Designing a minibinder against Pseudoalteromonas Cas2

A surface made of strands and loops poses a mixed chemical problem. Its hydrophobic side chains lie among polar and charged groups, so a binder must cover the former while compensating the latter for the water they lose. The site considered here belongs to the CRISPR-associated endonuclease Cas2 from Pseudoalteromonas, and its partner is a 94-residue minibinder. All structures and binding outcomes below are computed, and none is measured.

Target sequence: MPHHYVICYDTSCNKRRYYIDKVLAGFGERIQLSVYECCLTQSQFTLLRNQLRHVISNDDILNYYPICCHCKVRRHGVAKAQVYDPQHFEIL

Starting binder sequence: QLIIPSDSAEARRRALARFLRDEFRDFIRDFLRDPGGRNIVGVFVEARDEDGNPVSLLLIFEKDPDDPNALTVLVVAHNPAPLEIERFLFNIRV

Predicted structure:
Amino acid sequence: MPHHYVICYDTSCNKRRYYIDKVLAGFGERIQLSVYECCLTQSQFTLLRNQLRHVISNDDILNYYPICCHCKVRRHGVAKAQVYDPQHFEIL
Amino acid sequence: QLIIPSDSAEARRRALARFLRDEFRDFIRDFLRDPGGRNIVGVFVEARDEDGNPVSLLLIFEKDPDDPNALTVLVVAHNPAPLEIERFLFNIRV
Repeated sequence: MPHHYVICYDTSCNKRRYYIDKVLAGFGERIQLSVYECCLTQSQFTLLRNQLRHVISNDDILNYYPICCHCKVRRHGVAKAQVYDPQHFEIL
Repeated sequence: QLIIPSDSAEARRRALARFLRDEFRDFIRDFLRDPGGRNIVGVFVEARDEDGNPVSLLLIFEKDPDDPNALTVLVVAHNPAPLEIERFLFNIRV
């Protein structure tokens, strides 16, 4: 039974960033620079974790946020970032 | 205490924007001004809807590598009844 995950990472190495993105793109979609949304079964999650273990270092951060199973997802946001006055916010 | 409006996605977005501005201003300043710190951080927030039902929020703050005064915030709102996820993306400059 698949779960929705939000997965984020922090790496100081551009080479590792490239490989982390390559792995994650095989399982889900990028929604921020270092954030992916994935719909994963338990076996897919285990495979993803194993693949990421081969590309990250001990200094990297990798967080998996399990959200829900069977959830309807409503997405609100921009395809491209826009810059606004700090006193005002807008979602596109 | 954050109350998530039930009117519309736009009303929810505006409430979230006000919440971020009012409650996370110092955090955002400190996050952007920490050059040795992390570039991405997640924060959980418990909110409620207008009926008092719990709404879990995951906030993911990510620095803009091209602008030291800017960041993005992903808000993932999880309503366990009726098992829906809403996600909002904010671009913030300081």

Each mutant is built on and compared with the template, meaning the best design so far. Mutations are always in the binder.

Against the target, the Leu74Arg and Arg93Gln mutant is predicted to perform far worse than the template. Binder Leu74, in strand 3, rests against target Ile31 and makes a backbone hydrogen bond to target Gln32, while binder Arg93, in strand 4, has no steady partner. The mutant cannot be placed reliably. A long, charged side chain plausibly suits the hydrophobic contact poorly, but neither mutation is tested alone.

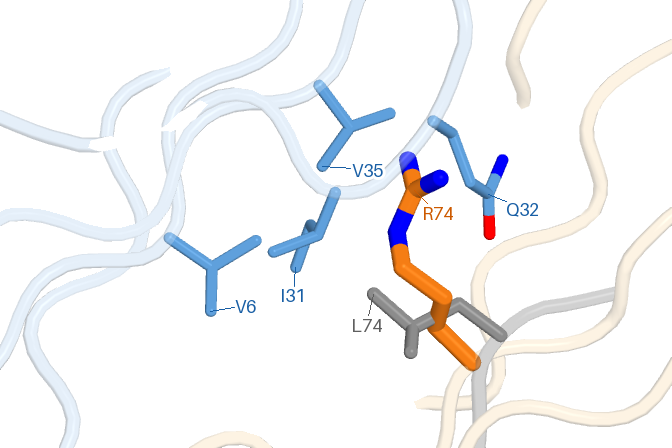
Leu74Arg, laid onto the template's pose, with the old side chain gray, the new one orange, and target Val6, Ile31, Gln32 and Val35 blue. In every panel, a dashed line is a polar contact in that particular model; the text goes by what most predictions agree on, which may be fewer bonds.

With Leu58Asp in place, the modelled binder appears to underperform the template. The leucine, in strand 2, lies against target Tyr65, and with aspartate no dependable complex emerges. The likely reason is that a carboxylate is costly to take out of water and makes a poor partner for an aromatic face.

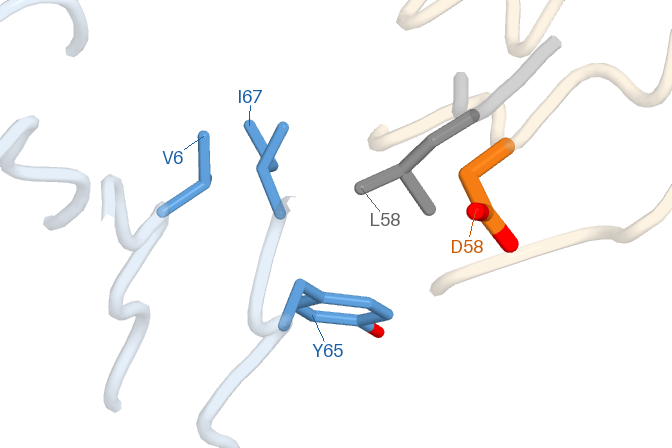
Leu58Asp beside target Val6, Tyr65 and Ile67.

As a result of Glu86Phe, predicted affinity is neither gained nor lost. The strand 4 glutamate touches target Arg74 and His76 and hydrogen-bonds to the histidine, whereas phenylalanine keeps only the packing against His76. Binder Arg87 also loses its backbone bonds to the target, and binder Val76 gains contact with target Val6, so the changes may offset one another. The template is unchanged.

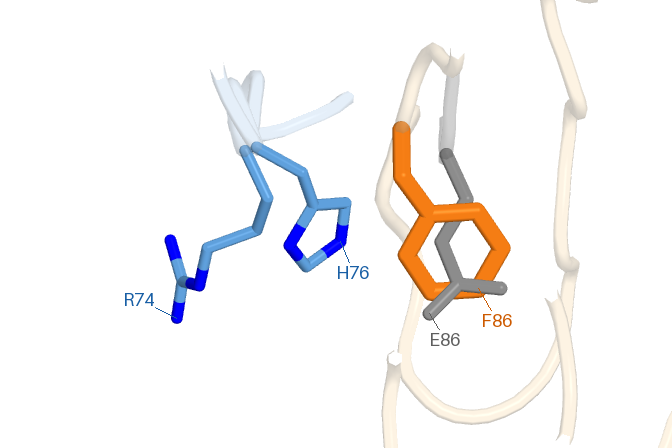
Glu86Phe with target Arg74 and His76.

The Val76Leu and Glu86Leu mutant, modelled with the target, is seemingly a weaker binder than the template. In strand 3, binder Leu76 settles against target Val6, which valine only grazed. However, binder Leu86 finds no lasting partner, and binder Leu89 loses its backbone bond to target His76. Since the tolerated Phe86 still touches that histidine, releasing it may be the cost, though Val76Leu could contribute.

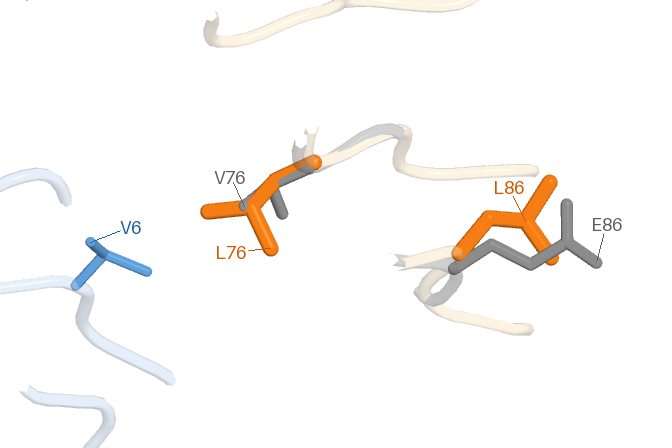
Glu86Leu and Val76Leu with target Val6, the old binder laid onto the new pose.

The Leu58Lys and Asn91Leu mutant is expected to perform worse than the template. Lysine still lies against target Tyr65, and binder position 91, in strand 4, trades a glancing contact with target Lys80 for packing against target Leu92. Meanwhile, binder Phe44 leaves target Tyr65 and binder Glu62 loses its hydrogen bond to target Gln32. These losses may outweigh the new packing, and either mutation could be responsible.

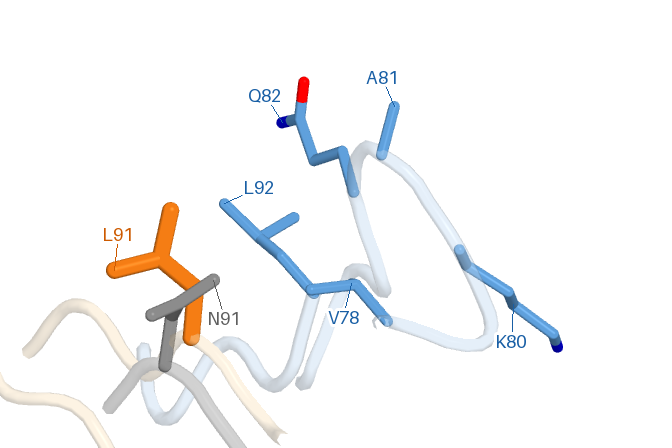
Asn91Leu among target Val78, Lys80, Ala81, Gln82 and Leu92.

With Glu62Ala and Arg87Gly in place, the binder is predicted to fall far short of the template. Binder Glu62, in strand 2, hydrogen-bonds to target Gln32 and Ser34 and to the backbone of target Leu33 and Ser34. Binder Arg87, in strand 4, pairs backbone to backbone with target Arg74 and His76. Alanine lacks a polar side chain and glycine tends to loosen strands, so either could explain why no convincing complex forms.

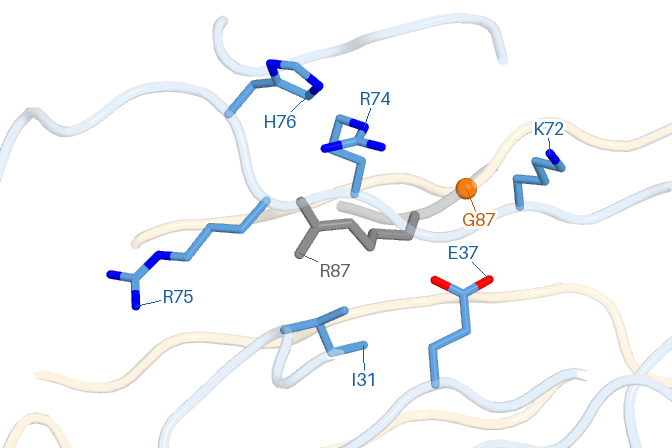
Arg87Gly near target Ile31, Glu37, Arg74, Arg75 and His76.

Ala17Arg leaves predicted affinity about where it was. In helix 1, the alanine touches target Phe89, while the longer arginine instead reaches target Ile91, lying against it and hydrogen-bonding to its backbone. This looks like an even exchange, and the mutation is not kept.

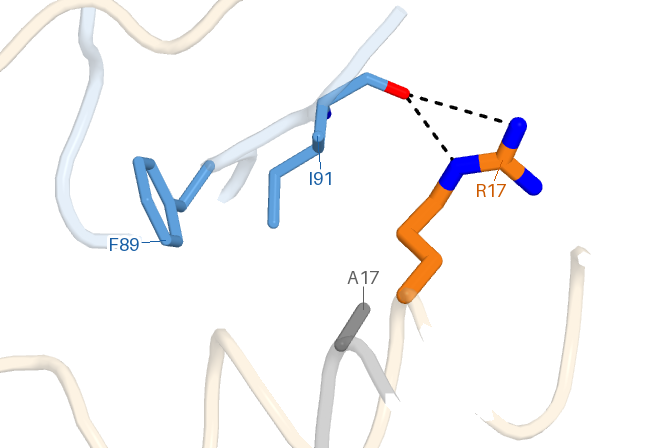
Ala17Arg with target Phe89 and Ile91.

The Ile85Val mutant is, as modelled, a stronger binder and becomes the template. This strand 4 residue keeps its backbone bonds to target Lys72 and Arg74 and its packing against target Ile67, Cys68, Cys71 and Val73, giving up only target His4. The contacts alone do not explain the gain. Valine retains the branching that favors strands and, being one carbon smaller, may fit more easily.

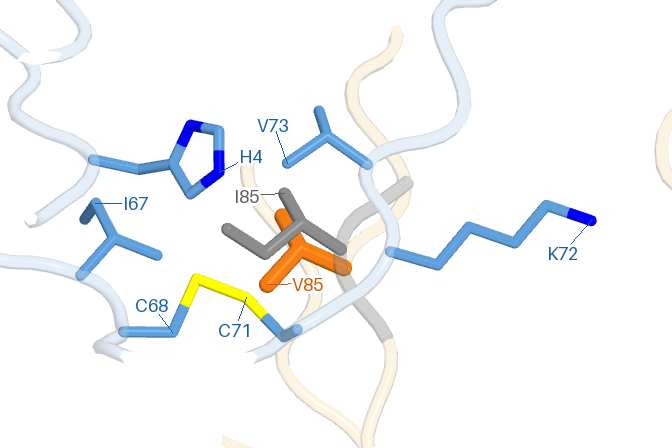
Ile85Val among target His4, Ile67, Cys68, Cys71, Lys72 and Val73.

Against the target, the Ile28Gln and Ile60Ala mutant is computed to do worse than the template. Binder Ile28, in helix 1, only brushes target Ile91, and glutamine has no steady contact. Binder Ile60, in strand 2, leans on target Tyr65, whereas alanine merely skims target Gln32. Both mutations remove hydrophobic surface, which could weaken the interface or the binder's own fold.

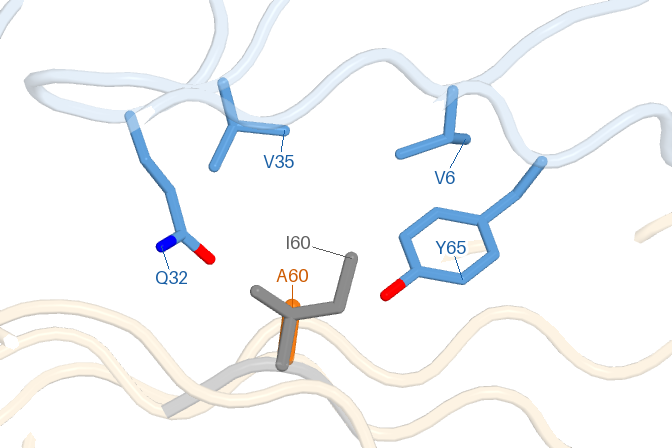
Ile60Ala with target Val6, Gln32, Val35 and Tyr65.

With Leu58Gln and Val85Leu in place, the modelled binder underperforms the template by a wide margin. Its position on the target is too uncertain to assign contacts. Glutamine puts a polar amide where leucine met target Tyr65, and Leu85 brings a larger, differently branched side chain to the patch around target Ile67 and Cys71. Either change could upset the fit.

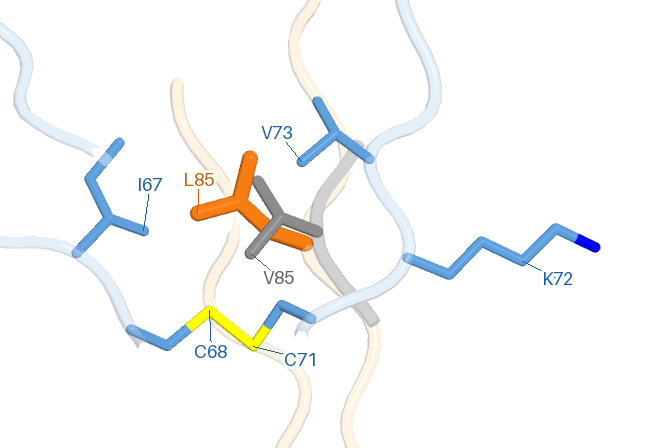
Val85Leu among target Ile67, Cys68, Cys71, Lys72 and Val73.

As a result of Glu62Phe and Val94Arg, much predicted affinity is lost. No trustworthy arrangement of the complex remains. Val94, at the binder's C-terminus, has only marginal contact with target Ile91 and Leu92. Suspicion therefore falls more on Phe62, whose ring cannot reproduce the glutamate's hydrogen bonds to target Gln32, Leu33 and Ser34, although this mutant does not isolate it.

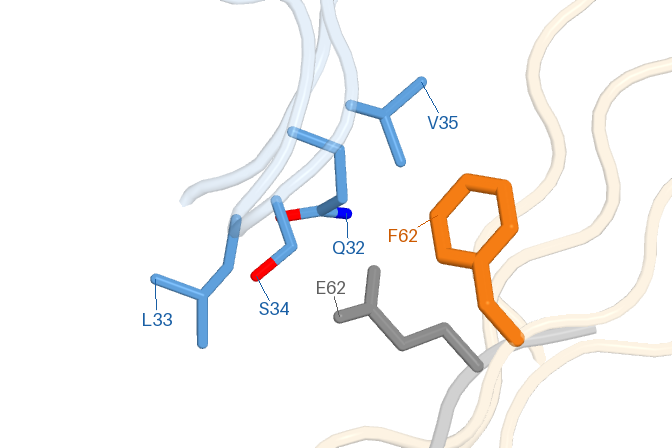
Glu62Phe beside target Gln32, Leu33, Ser34 and Val35.

The Asp64Phe and Arg87Leu mutant, modelled in the complex, is seemingly a stronger binder, and both mutations enter the template. In a binder loop, Asp64 has no stable partner, but phenylalanine packs against target Tyr84 and Phe89. Binder Leu87 keeps the backbone bonds to target Arg74 and His76 and touches target Val73 and Arg75. It gives up the arginine's salt bridge with target Glu37, but also removes a positive charge next to target Arg75. New aromatic packing, reduced repulsion or both may account for the gain.

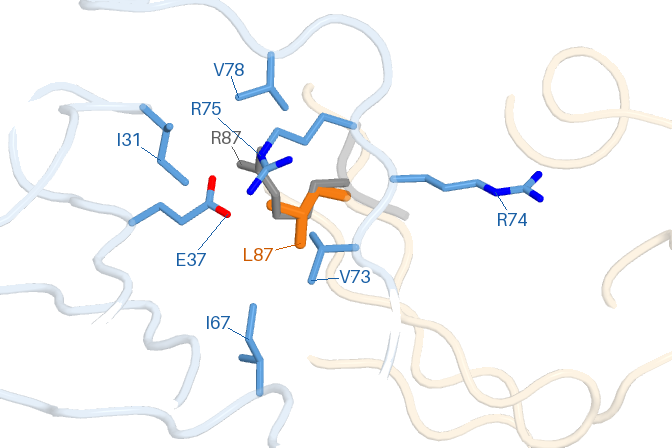
Arg87Leu near target Glu37, Val73, Arg74 and Arg75.

The Leu87Pro and Arg93Leu mutant is predicted to perform far worse than the template. Binder position 93 now packs against target Phe89 and Ile91 and pairs with the backbone of target Glu90 and Leu92, all of which leucine preserves. Binder Pro87 touches target Cys71, Lys72 and Val73 but loses the backbone bonds to target Arg74 and His76. Proline is the likelier cause, since it has no amide hydrogen to donate and also distorts strands.

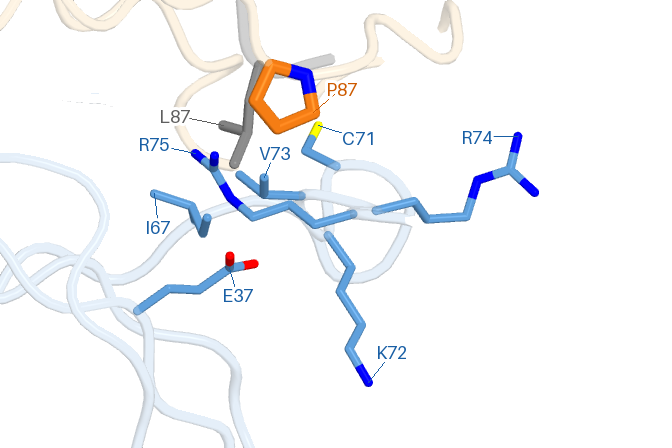
Leu87Pro with target Cys71, Lys72, Val73, Arg74 and Arg75.

With Leu58Val and Leu87Ile in place, the binder is expected to trail the template badly. Binder Val58 still meets target Tyr65, and binder Ile87 keeps its backbone bonds but no longer packs against target Val73 and Arg75. Binder Val76 and His78 also lose interactions with target Ile67. Both mutations preserve hydrophobicity, which suggests that shape matters at one or both positions.

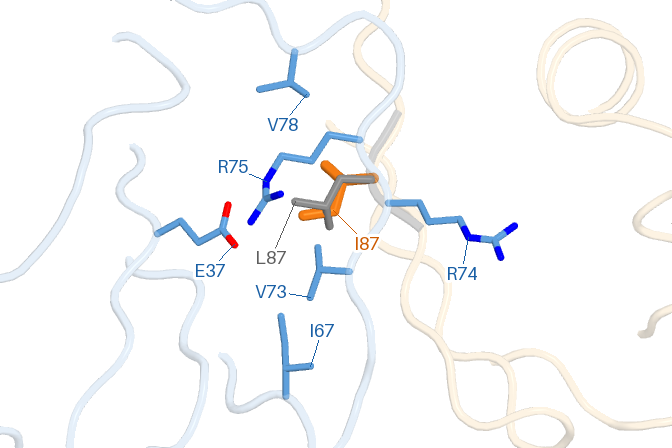
Leu87Ile near target Ile67, Val73, Arg74 and Arg75.

As a result of Gly42Val and Thr72Ser, predicted affinity is gained, and both are carried forward. In strand 1, valine packs against target Tyr65, which glycine hardly reached. In strand 3, serine keeps the threonine's hydrogen bond to target Gln32 and exchanges packing there for a backbone hydrogen bond. Either improvement might outweigh the packing lost by binder Ile40 and Ile60, and their shares cannot be separated.

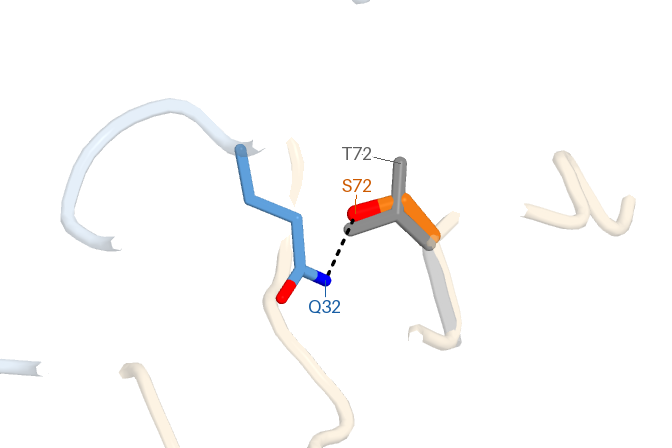
Thr72Ser beside target Gln32.

The Arg21Met and Ser72Arg mutant is modelled as a much weaker binder than the template. In helix 1, methionine retains the arginine's contact with target Leu92 and adds target Glu90. Binder Arg72 lies against target Gln32 without the serine's hydrogen bonds, and neighboring bonds to that glutamine rearrange. The site may need a small hydroxyl side chain, though an effect of Arg21Met cannot be excluded.

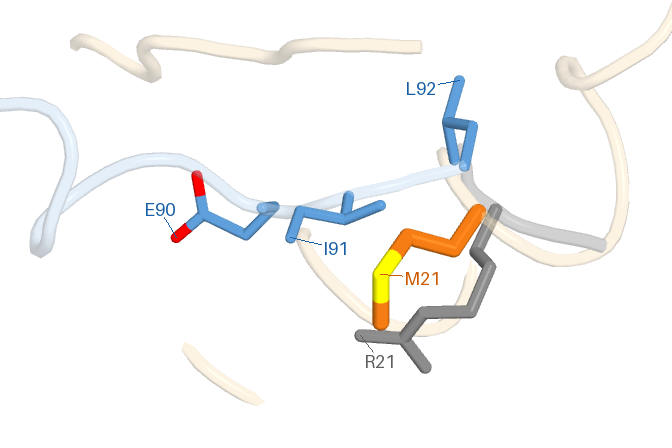
Arg21Met with target Glu90, Ile91 and Leu92.

Against the target, the Glu62Asp mutant is predicted to fare far worse than the template. Aspartate still touches target Gln32 and bonds to the backbone of target Leu33 and Ser34, but it loses the packing against those last residues and the hydrogen bond to the serine's side chain. Because the charge is unchanged and the mutation stands alone, the glutamate's extra methylene, and the reach it provides, appear to be decisive.

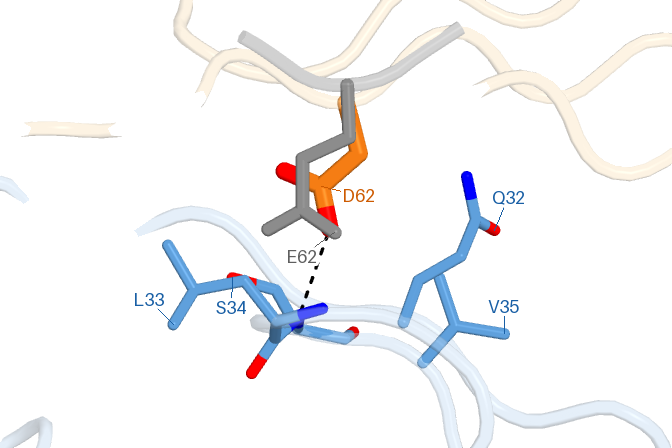
Glu62Asp beside target Gln32, Leu33, Ser34 and Val35.

With Phe64Tyr and Glu86Pro in place, the modelled binder appears to underperform the template. It shifts on the target, and binder Tyr64 meets target Leu33 instead of Tyr84 and Phe89. Binder Pro86 loses the glutamate's hold on target His76 and only grazes target Arg74. The added hydroxyl may disfavor the aromatic patch, or proline may bend strand 4 and displace the loop indirectly.

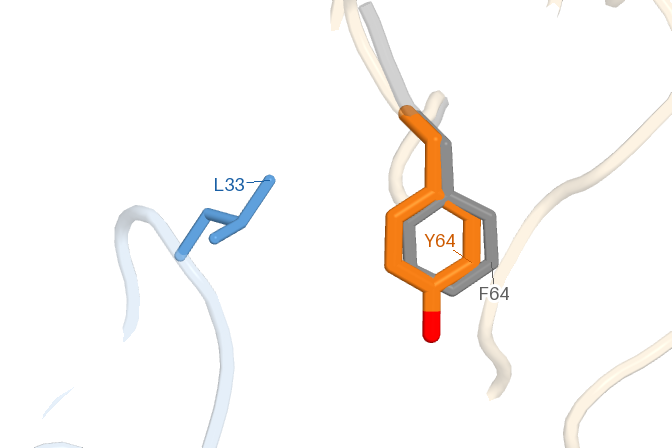
Phe64Tyr with target Leu33, the old binder laid onto the new pose.

After Arg21Val and Val94Leu, predicted affinity is essentially unchanged, and neither mutation is kept. Both positions release target Leu92, with binder Val21 moving to target Phe89 and Ile91 and binder Leu94 to target Phe89. Binder Phe64 and Ala70 in turn lose that phenylalanine, so packing on the target's tail seems to be redistributed without net benefit.

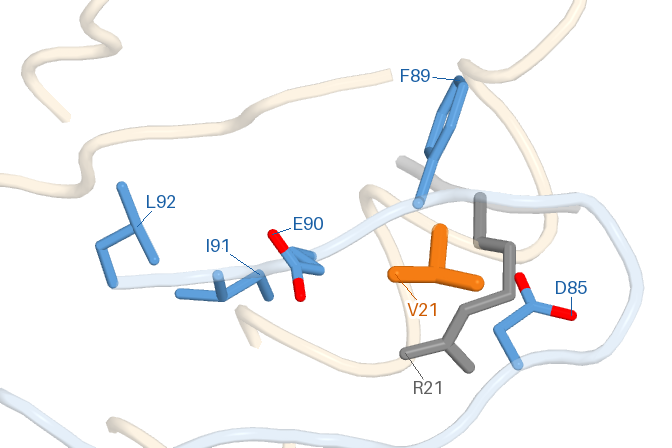
Arg21Val near target Asp85, Phe89, Glu90, Ile91 and Leu92.

The best design overall carries Gly42Val, Asp64Phe, Thr72Ser, Ile85Val and Arg87Leu. It is predicted to bind far better than the starting design, and its interface is modelled with confidence.

Final binder sequence: QLIIPSDSAEARRRALARFLRDEFRDFIRDFLRDPGGRNIVVVFVEARDEDGNPVSLLLIFEKFPDDPNALSVLVVAHNPAPLEVELFLFNIRV

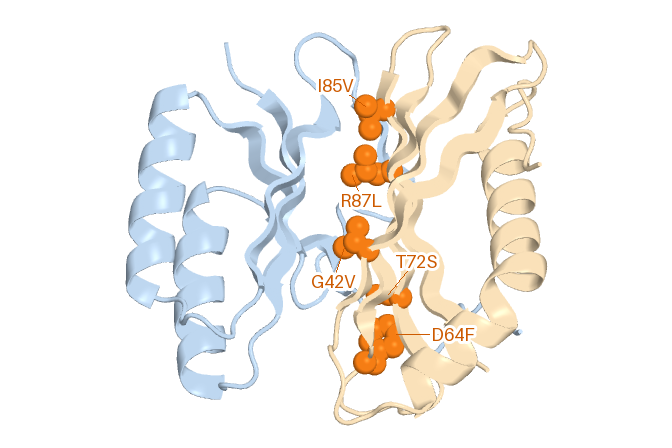
The whole final complex, with the target pale blue, the binder pale orange and the side chains that differ from the start as orange spheres.

The predictions favor a binder whose strand 4 pairs with the target backbone at Lys72, Arg74 and His76, and again at Glu90 and Leu92. Along that strand they prefer valine at binder position 85 and, in combination with Phe64, leucine at 87. Binder position 86 accepts glutamate or phenylalanine, both of which stay against target His76. Elsewhere, the favored hydrophobic contacts are binder Val42 and Leu58 on target Tyr65, binder Ile60 on target Val35, binder Leu74 on target Ile31, and binder Phe64 on target Tyr84 and Phe89. The target segment from Gln32 to Ser34 is best served by a full-length glutamate at binder position 62 and a small hydroxyl side chain at 72.

The clearest things to avoid are aspartate at binder positions 58 and 62, each of which lowers predicted binding on its own. Paired mutations argue, less directly, against proline or glycine in the paired stretch of strand 4, arginine at binder positions 72 or 74, and other polar side chains at 58. Even among chemically similar residues, the predictions favor a particular length and branching, so a conservative substitution at this interface should not be assumed harmless.